Q: The target is an EfeO-type cupredoxin-like domain-containing protein from Azospirillum.

Target sequence: MSAAASPTLAGDDPSFIIEFNDGTMSPQRLEVPADTRFELRLVNKGRTPAEFESLPLRKEKVLAPESESFMVIKGLDPGEYPFFDDFHPEAPPAVLVAK

Starting minibinder: ENRYYTLRFEIDRRFWVEMTIEVEGDGRMRVYVRFRVRDDSEAARELRRFVRKMERKFRELVSQPAMERYRDEERIRAYLELFRNRVIRFVRAR

Here is the predicted structure of the unmutated complex.
Amino acid sequence: MSAAASPTLAGDDPSFIIEFNDGTMSPQRLEVPADTRFELRLVNKGRTPAEFESLPLRKEKVLAPESESFMVIKGLDPGEYPFFDDFHPEAPPAVLVAK
Amino acid sequence: ENRYYTLRFEIDRRFWVEMTIEVEGDGRMRVYVRFRVRDDSEAARELRRFVRKMERKFRELVSQPAMERYRDEERIRAYLELFRNRVIRFVRAR
């Protein structure tokens, strides 16, 4: 068994991706484990700025065009945590679902 | 040599808002927002808070190293228009 498996860059936390693309967010409904620390990767594939903003999480992150970033979320109580892109208010808001 | 790009617009003939993006000779960008409001109504206070919020978001945007490659005039004017459109949408939604 000589294949070298590198550790994940986020340590051992589960990691989830949200993509932004000039006024769209994908997925619109992202399930994450409740009561568990996780990494959230934010990828802006668009040519305009984007933002992850969630009022119930009290988190926001501005994303330059064609860039990515991440944040670590401490364990969430089960529930729904809407988020939106304030640079593109026409975009339907999305939701992070802890369960 | 620093370059300055400015967009000014009026809201309801009672407010005007101006955003300037400065591009420094080394490519760094800075954001300045001014506005004048002649009343102290609740609507004026809400608009002021919203404009300050957007100013902070644009400052965070332009401070990112990735933005150094998006400093041509066409891109910068698009950012100014994005700011204006977002403010106008806020006003129309209230």

A: All structures and binding outcomes here are computed predictions, not measurements.

Q: Does F58H/Q64P improve binding to the target?

A: No, it is predicted to be a large regression. Originally, binder F58 rests against target F87, and binder Q64 hydrogen-bonds to the backbone of target V62 and A64. The variant cannot be placed reliably, though histidine is more polar than phenylalanine and proline cannot donate hydrogen bonds. The starting design remains the current lead.

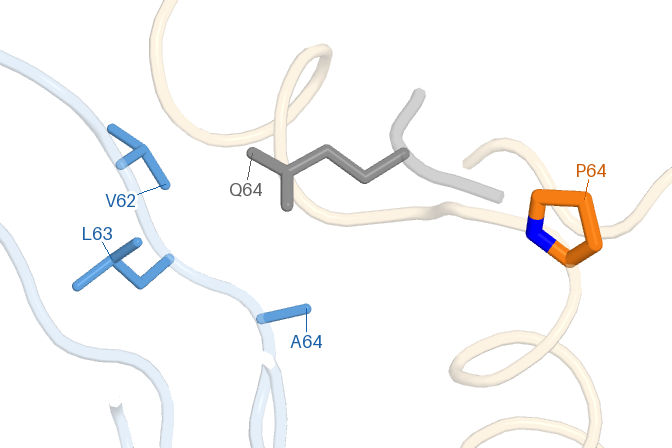
Q64P, overlaid on the earlier pose near target V62, L63 and A64, with the old side chain gray, the new orange and target residues blue. Dashes in these pictures mark polar contacts in a single prediction; the discussion ignores those that don't recur across predictions.

Q: How does M67W/R86N compare with the current lead?

A: It probably falls far short. Binder W67 reaches beyond target A64 to P49 and P65, but neutral N86 gives up the arginine's salt bridge to target D86. Its hydrogen bonds to the target backbone may be poor compensation.

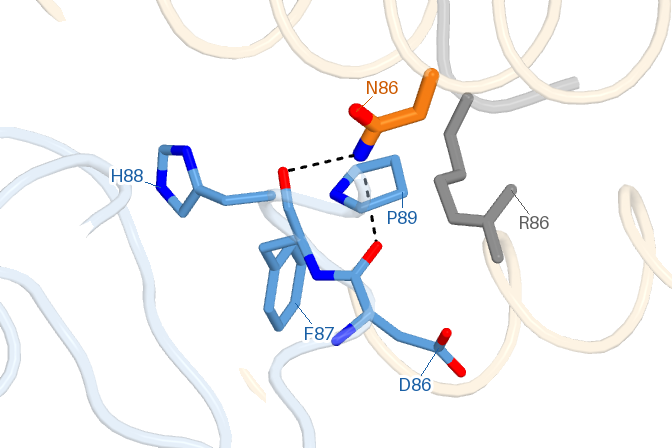
R86N beside target D86, F87 and P89.

Q: Does F58I/Y70I hurt or help?

A: It hurts predicted binding. The isoleucines still touch target F87 and P65, respectively, but binder Y70's hydrogen bond to target E66 disappears. Flat aromatic rings may fit these surfaces better than branched side chains.

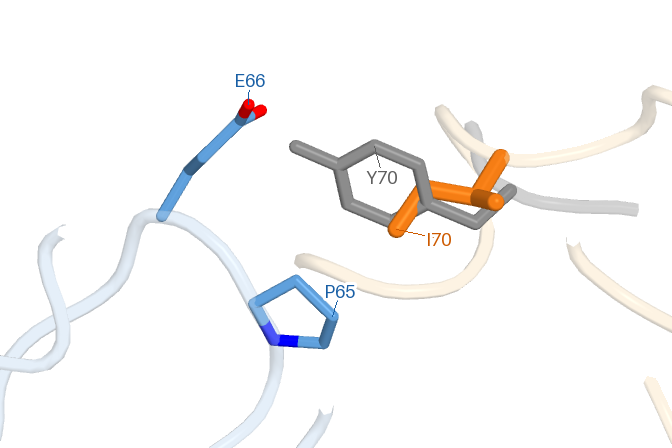
Y70I beside target P65 and E66.

Q: Is F58D/R69I an improvement?

A: No, a large predicted regression. Binder D58 only grazes target F87, and binder I69 loses the arginine's hydrogen bond to the backbone of target E66. Aspartate seems ill suited to an aromatic patch surrounded by acids.

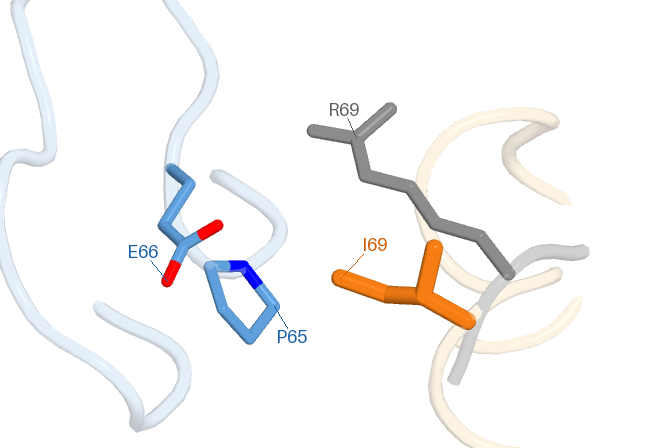
R69I near target P65 and E66.

Q: How does E60R/L82E fare against the current lead?

A: It probably underperforms. Binder R60 turns a like-charge pairing with target E60 into a salt bridge, but binder E82 gives up leucine's packing against target P49 and F87. That hydrophobic loss may outweigh the better charge match.

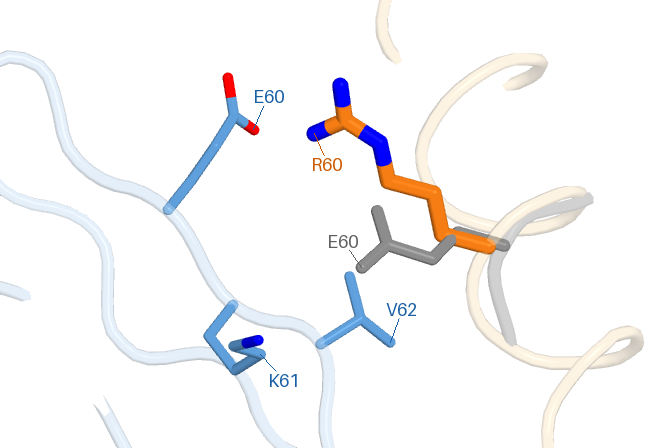
Binder E60R beside target E60, K61 and V62.

Q: Say whether Q64Y/M67F hurts or helps.

A: It hurts badly in the prediction. Binder Y64 merely brushes target K61, losing glutamine's hydrogen bonds to the target backbone, while binder residue 67 shifts from target A64 to P65. Bulky rings may fit this strand edge poorly.

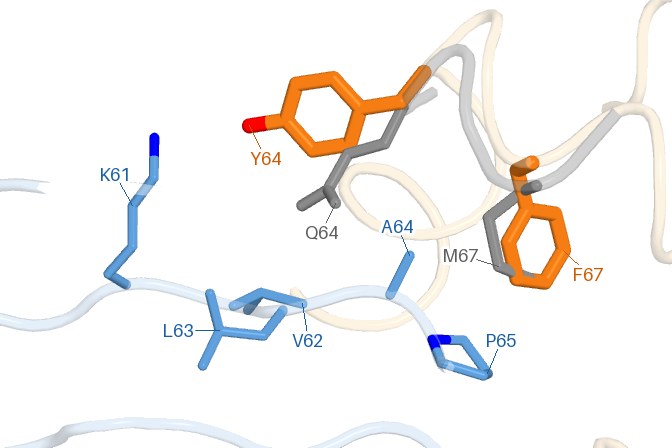
Q64Y/M67F along target K61 to P65.

Q: Does L61Y/R86A improve binding?

A: No, predicted binding falls sharply, and no reliable pose emerges. Binder L61 normally nestles against target P49, V62 and A64, where tyrosine may be too large. Alanine also cannot reproduce binder R86's salt bridge to target D86.

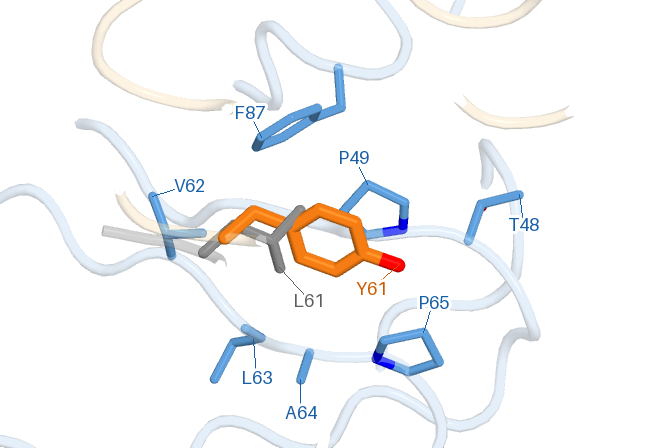
L61Y with target P49, V62, A64 and F87.

Q: Evaluate L61Q/L82P against the current lead.

A: It probably does far worse. Binder Q61 keeps leucine's partners and adds a hydrogen bond to the backbone of target L63, while binder P82 trades target F87 for T48 and H88. Burying a polar group and putting proline in a helix are both plausible costs.

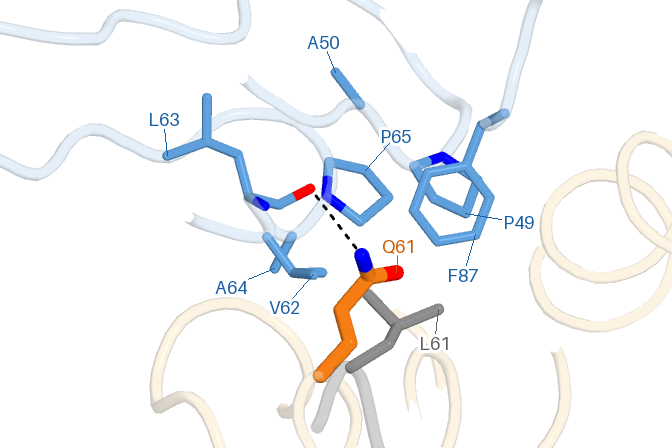
L61Q among target P49, V62, L63 and A64.

Q: Does K53Y/L61F help or hurt?

A: It is predicted to hurt. Binder Y53 replaces a salt bridge to target D86 with hydrogen bonds to target E53 and D86. Binder F61 leaves target V62 and A64 for P65 and F87, suggesting that the ring cannot sit where leucine does.

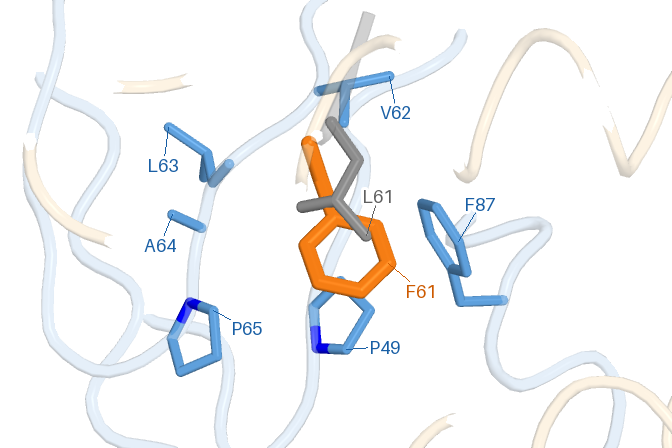
L61F among target P49, V62, A64, P65 and F87.

Q: Is R69E/Y79R an improvement?

A: No, predicted binding is neither better nor worse. Binder residue 69 loses its hydrogen bond to the backbone of target E66, and binder residue 79 leaves target P49, so these contacts look dispensable. The starting design stays.

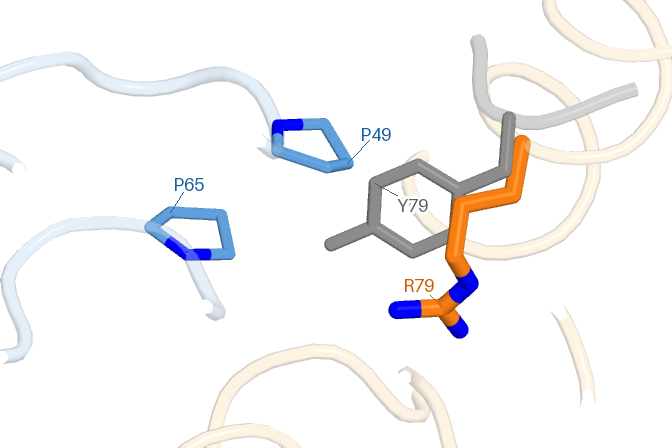
Y79R near target P49 and P65.

Q: How does K53R/K57Y compare?

A: It probably underperforms by a wide margin. Binder R53 keeps the salt bridge to target D86. Binder K57, however, bridges target E51, E53, E60 and D86, and tyrosine substitutes neutral hydrogen bonds and packing. This acidic cluster likely needs a positive charge.

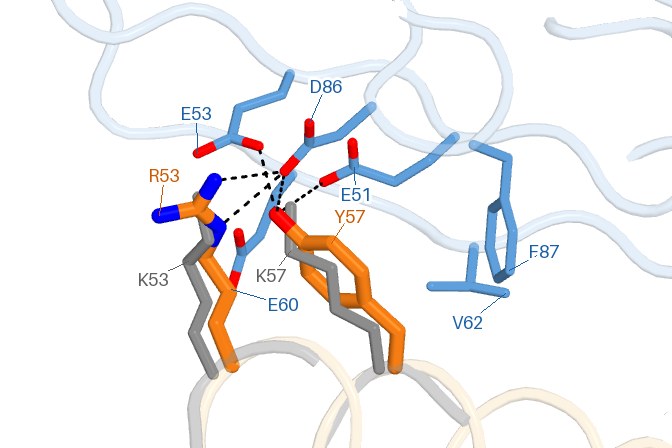
K53R/K57Y facing target E51, E53, E60 and D86.

Q: Does A78E/R89Y hurt or help?

A: It helps predicted binding and becomes the current lead. Binder A78 has no stable contact, whereas the longer, acidic E78 forms a salt bridge with target R47. Binder Y89 lies against target P89, where arginine touches both P89 and E90. Either change could supply the gain.

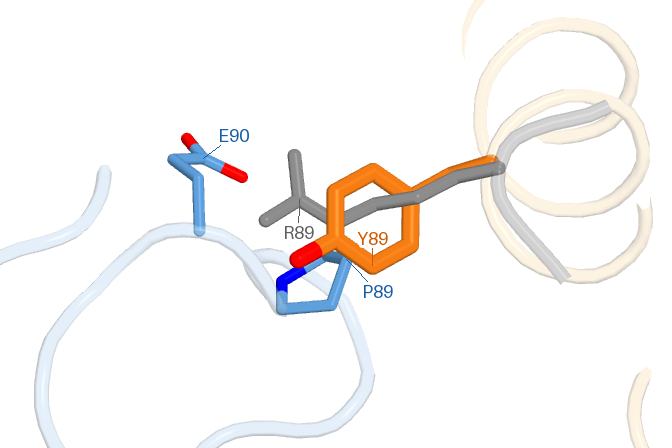
R89Y beside target P89 and E90.

Q: Does L82W/R86K improve on this new lead?

A: No, it is a predicted regression. Binder W82 spreads from target P49 to T48 and F87. Binder K86 keeps the bridge to target D86 but loses arginine's packing. Binder E78 and Y89 also lose their partners, perhaps because tryptophan displaces the helix.

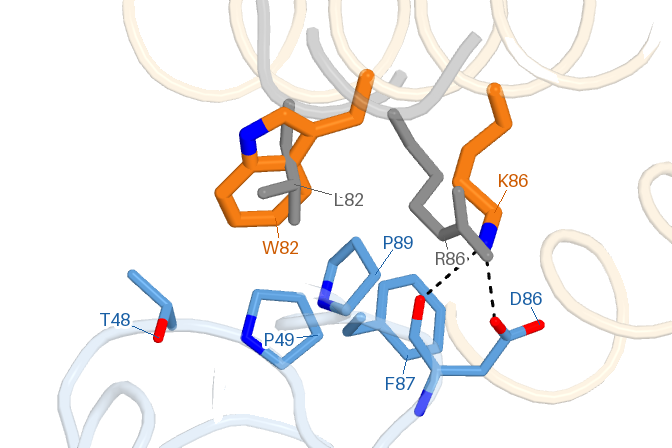
L82W/R86K near target T48, P49, D86 and F87.

Q: Evaluate R69W/Y79R against the current lead.

A: It probably matches the lead and is not kept. Binder residue 69 has no stable contact in either model, and binder R79 touches target P49 as tyrosine does. Both positions again appear tolerant.

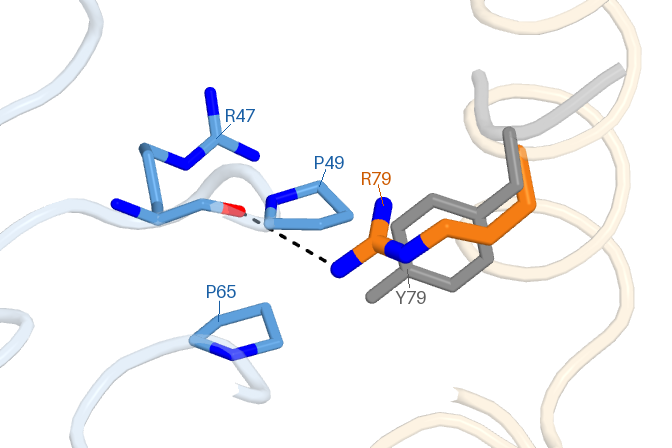
Y79R near target R47, P49 and P65.

Q: Say whether K53R/Y70F hurts or helps.

A: Neither, by prediction, so the current lead stays. Binder R53 preserves the salt bridge to target D86. Binder F70 loses the hydrogen bond to target E66 but lies against target P65 and E66, suggesting the hydroxyl is optional.

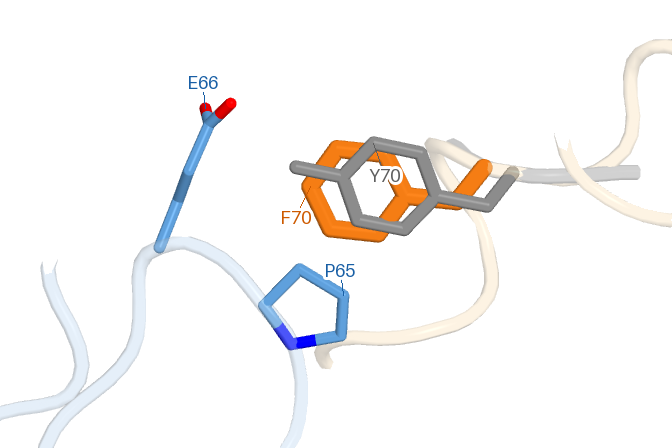
Y70F beside target P65 and E66.

Q: Is L61W/Y89E an improvement?

A: No, a large predicted regression. Binder W61 adds contacts with target P65 and F87, but binder Q64 loses its hydrogen bond to target V62 and binder Y70 leaves target P65, suggesting crowding. Binder E89 also brings a negative charge near target E90.

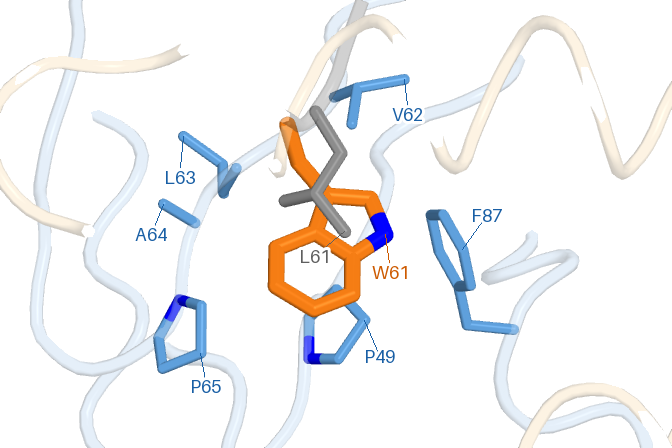
L61W among target P49, V62, P65 and F87.

Q: How does F50L/Y70F compare with the current lead?

A: It probably outperforms the lead, and replaces it. Binder F70 again trades a hydrogen bond for packing against target E66. Binder residue 50 has no stable contact before or after, but nearby M54 now meets target F87. Since the earlier step with Y70F is neutral, F50L may help indirectly, though neither is tested alone.

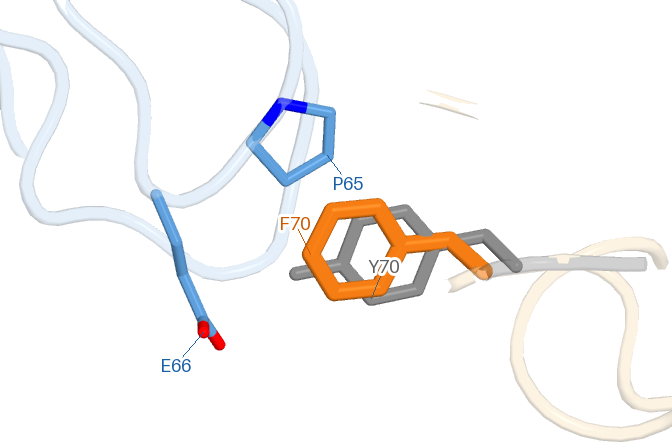
Y70F against target P65 and E66.

Q: Does V17A/D26E hurt or help?

A: Neither, as modelled, and it is not kept. These binder positions, in a strand and a loop, make no lasting target contact before or after.

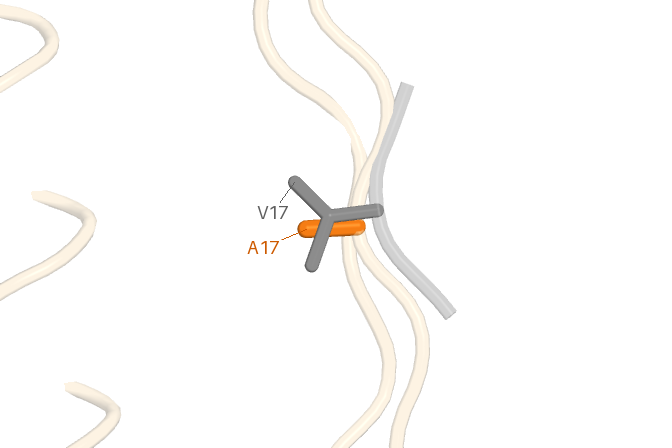
V17A, with no target residue close enough to draw.

Q: Does A66V/A93S improve binding?

A: No, predicted binding is about the same, so the current lead stays. Binder A66 skims target A64 and S67, and valine skims only A64. Binder residue 93 stays out of the interface.

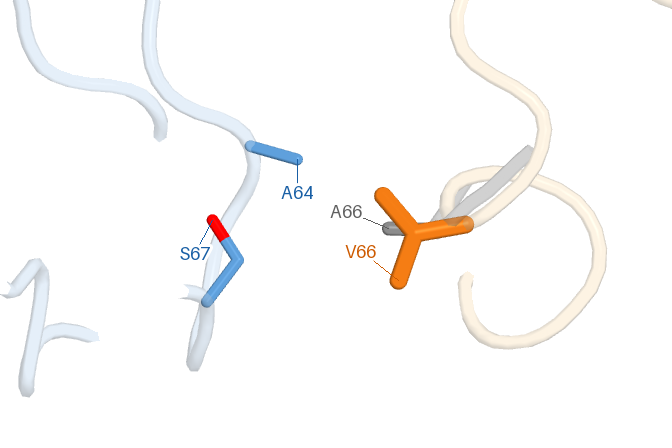
A66V near target A64 and S67.

Q: Which design is best overall?

A: The one carrying F50L/Y70F/A78E/R89Y, which is predicted to bind far better than the start, with a confidently modelled interface.

Final sequence: ENRYYTLRFEIDRRFWVEMTIEVEGDGRMRVYVRFRVRDDSEAARELRRLVRKMERKFRELVSQPAMERFRDEERIREYLELFRNRVIYFVRAR

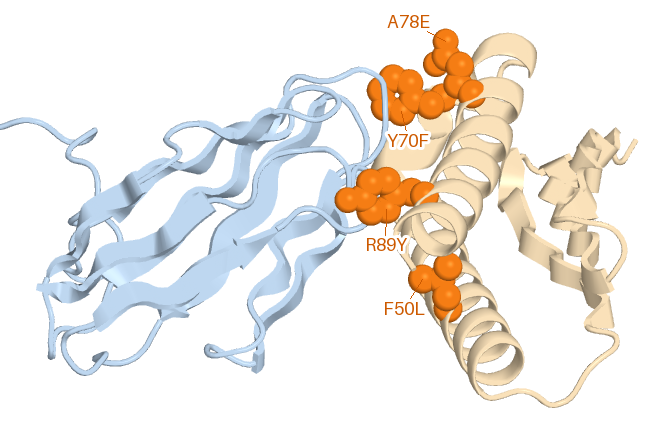
The final complex, with the target pale blue, the binder pale orange and side chains that differ from the start as orange spheres.

Q: What does this target want from a binder?

A: Because the changes come in pairs, individual roles are inferred. The predictions favor a snug hydrophobic center: binder L61 against target P49, V62 and A64, with binder M54, F58 and L82 around target F87. Beside it, they favor positive side chains, with binder K57 facing target E51, E53 and D86, and binder R86 and a lysine or arginine at 53 also bridging target D86.

At the rim, they favor binder Q64 hydrogen-bonding to the target backbone, aromatic rings at binder 70 and 89 against target P65 and P89, and an acid at binder 78 for target R47. Binder 69 and 79 appear flexible in identity.

The predictions disfavor variants that enlarge or polarize binder L61 or L82, replace its F58, Q64 or R86, remove the charge at its K57, or place an acid near target E90.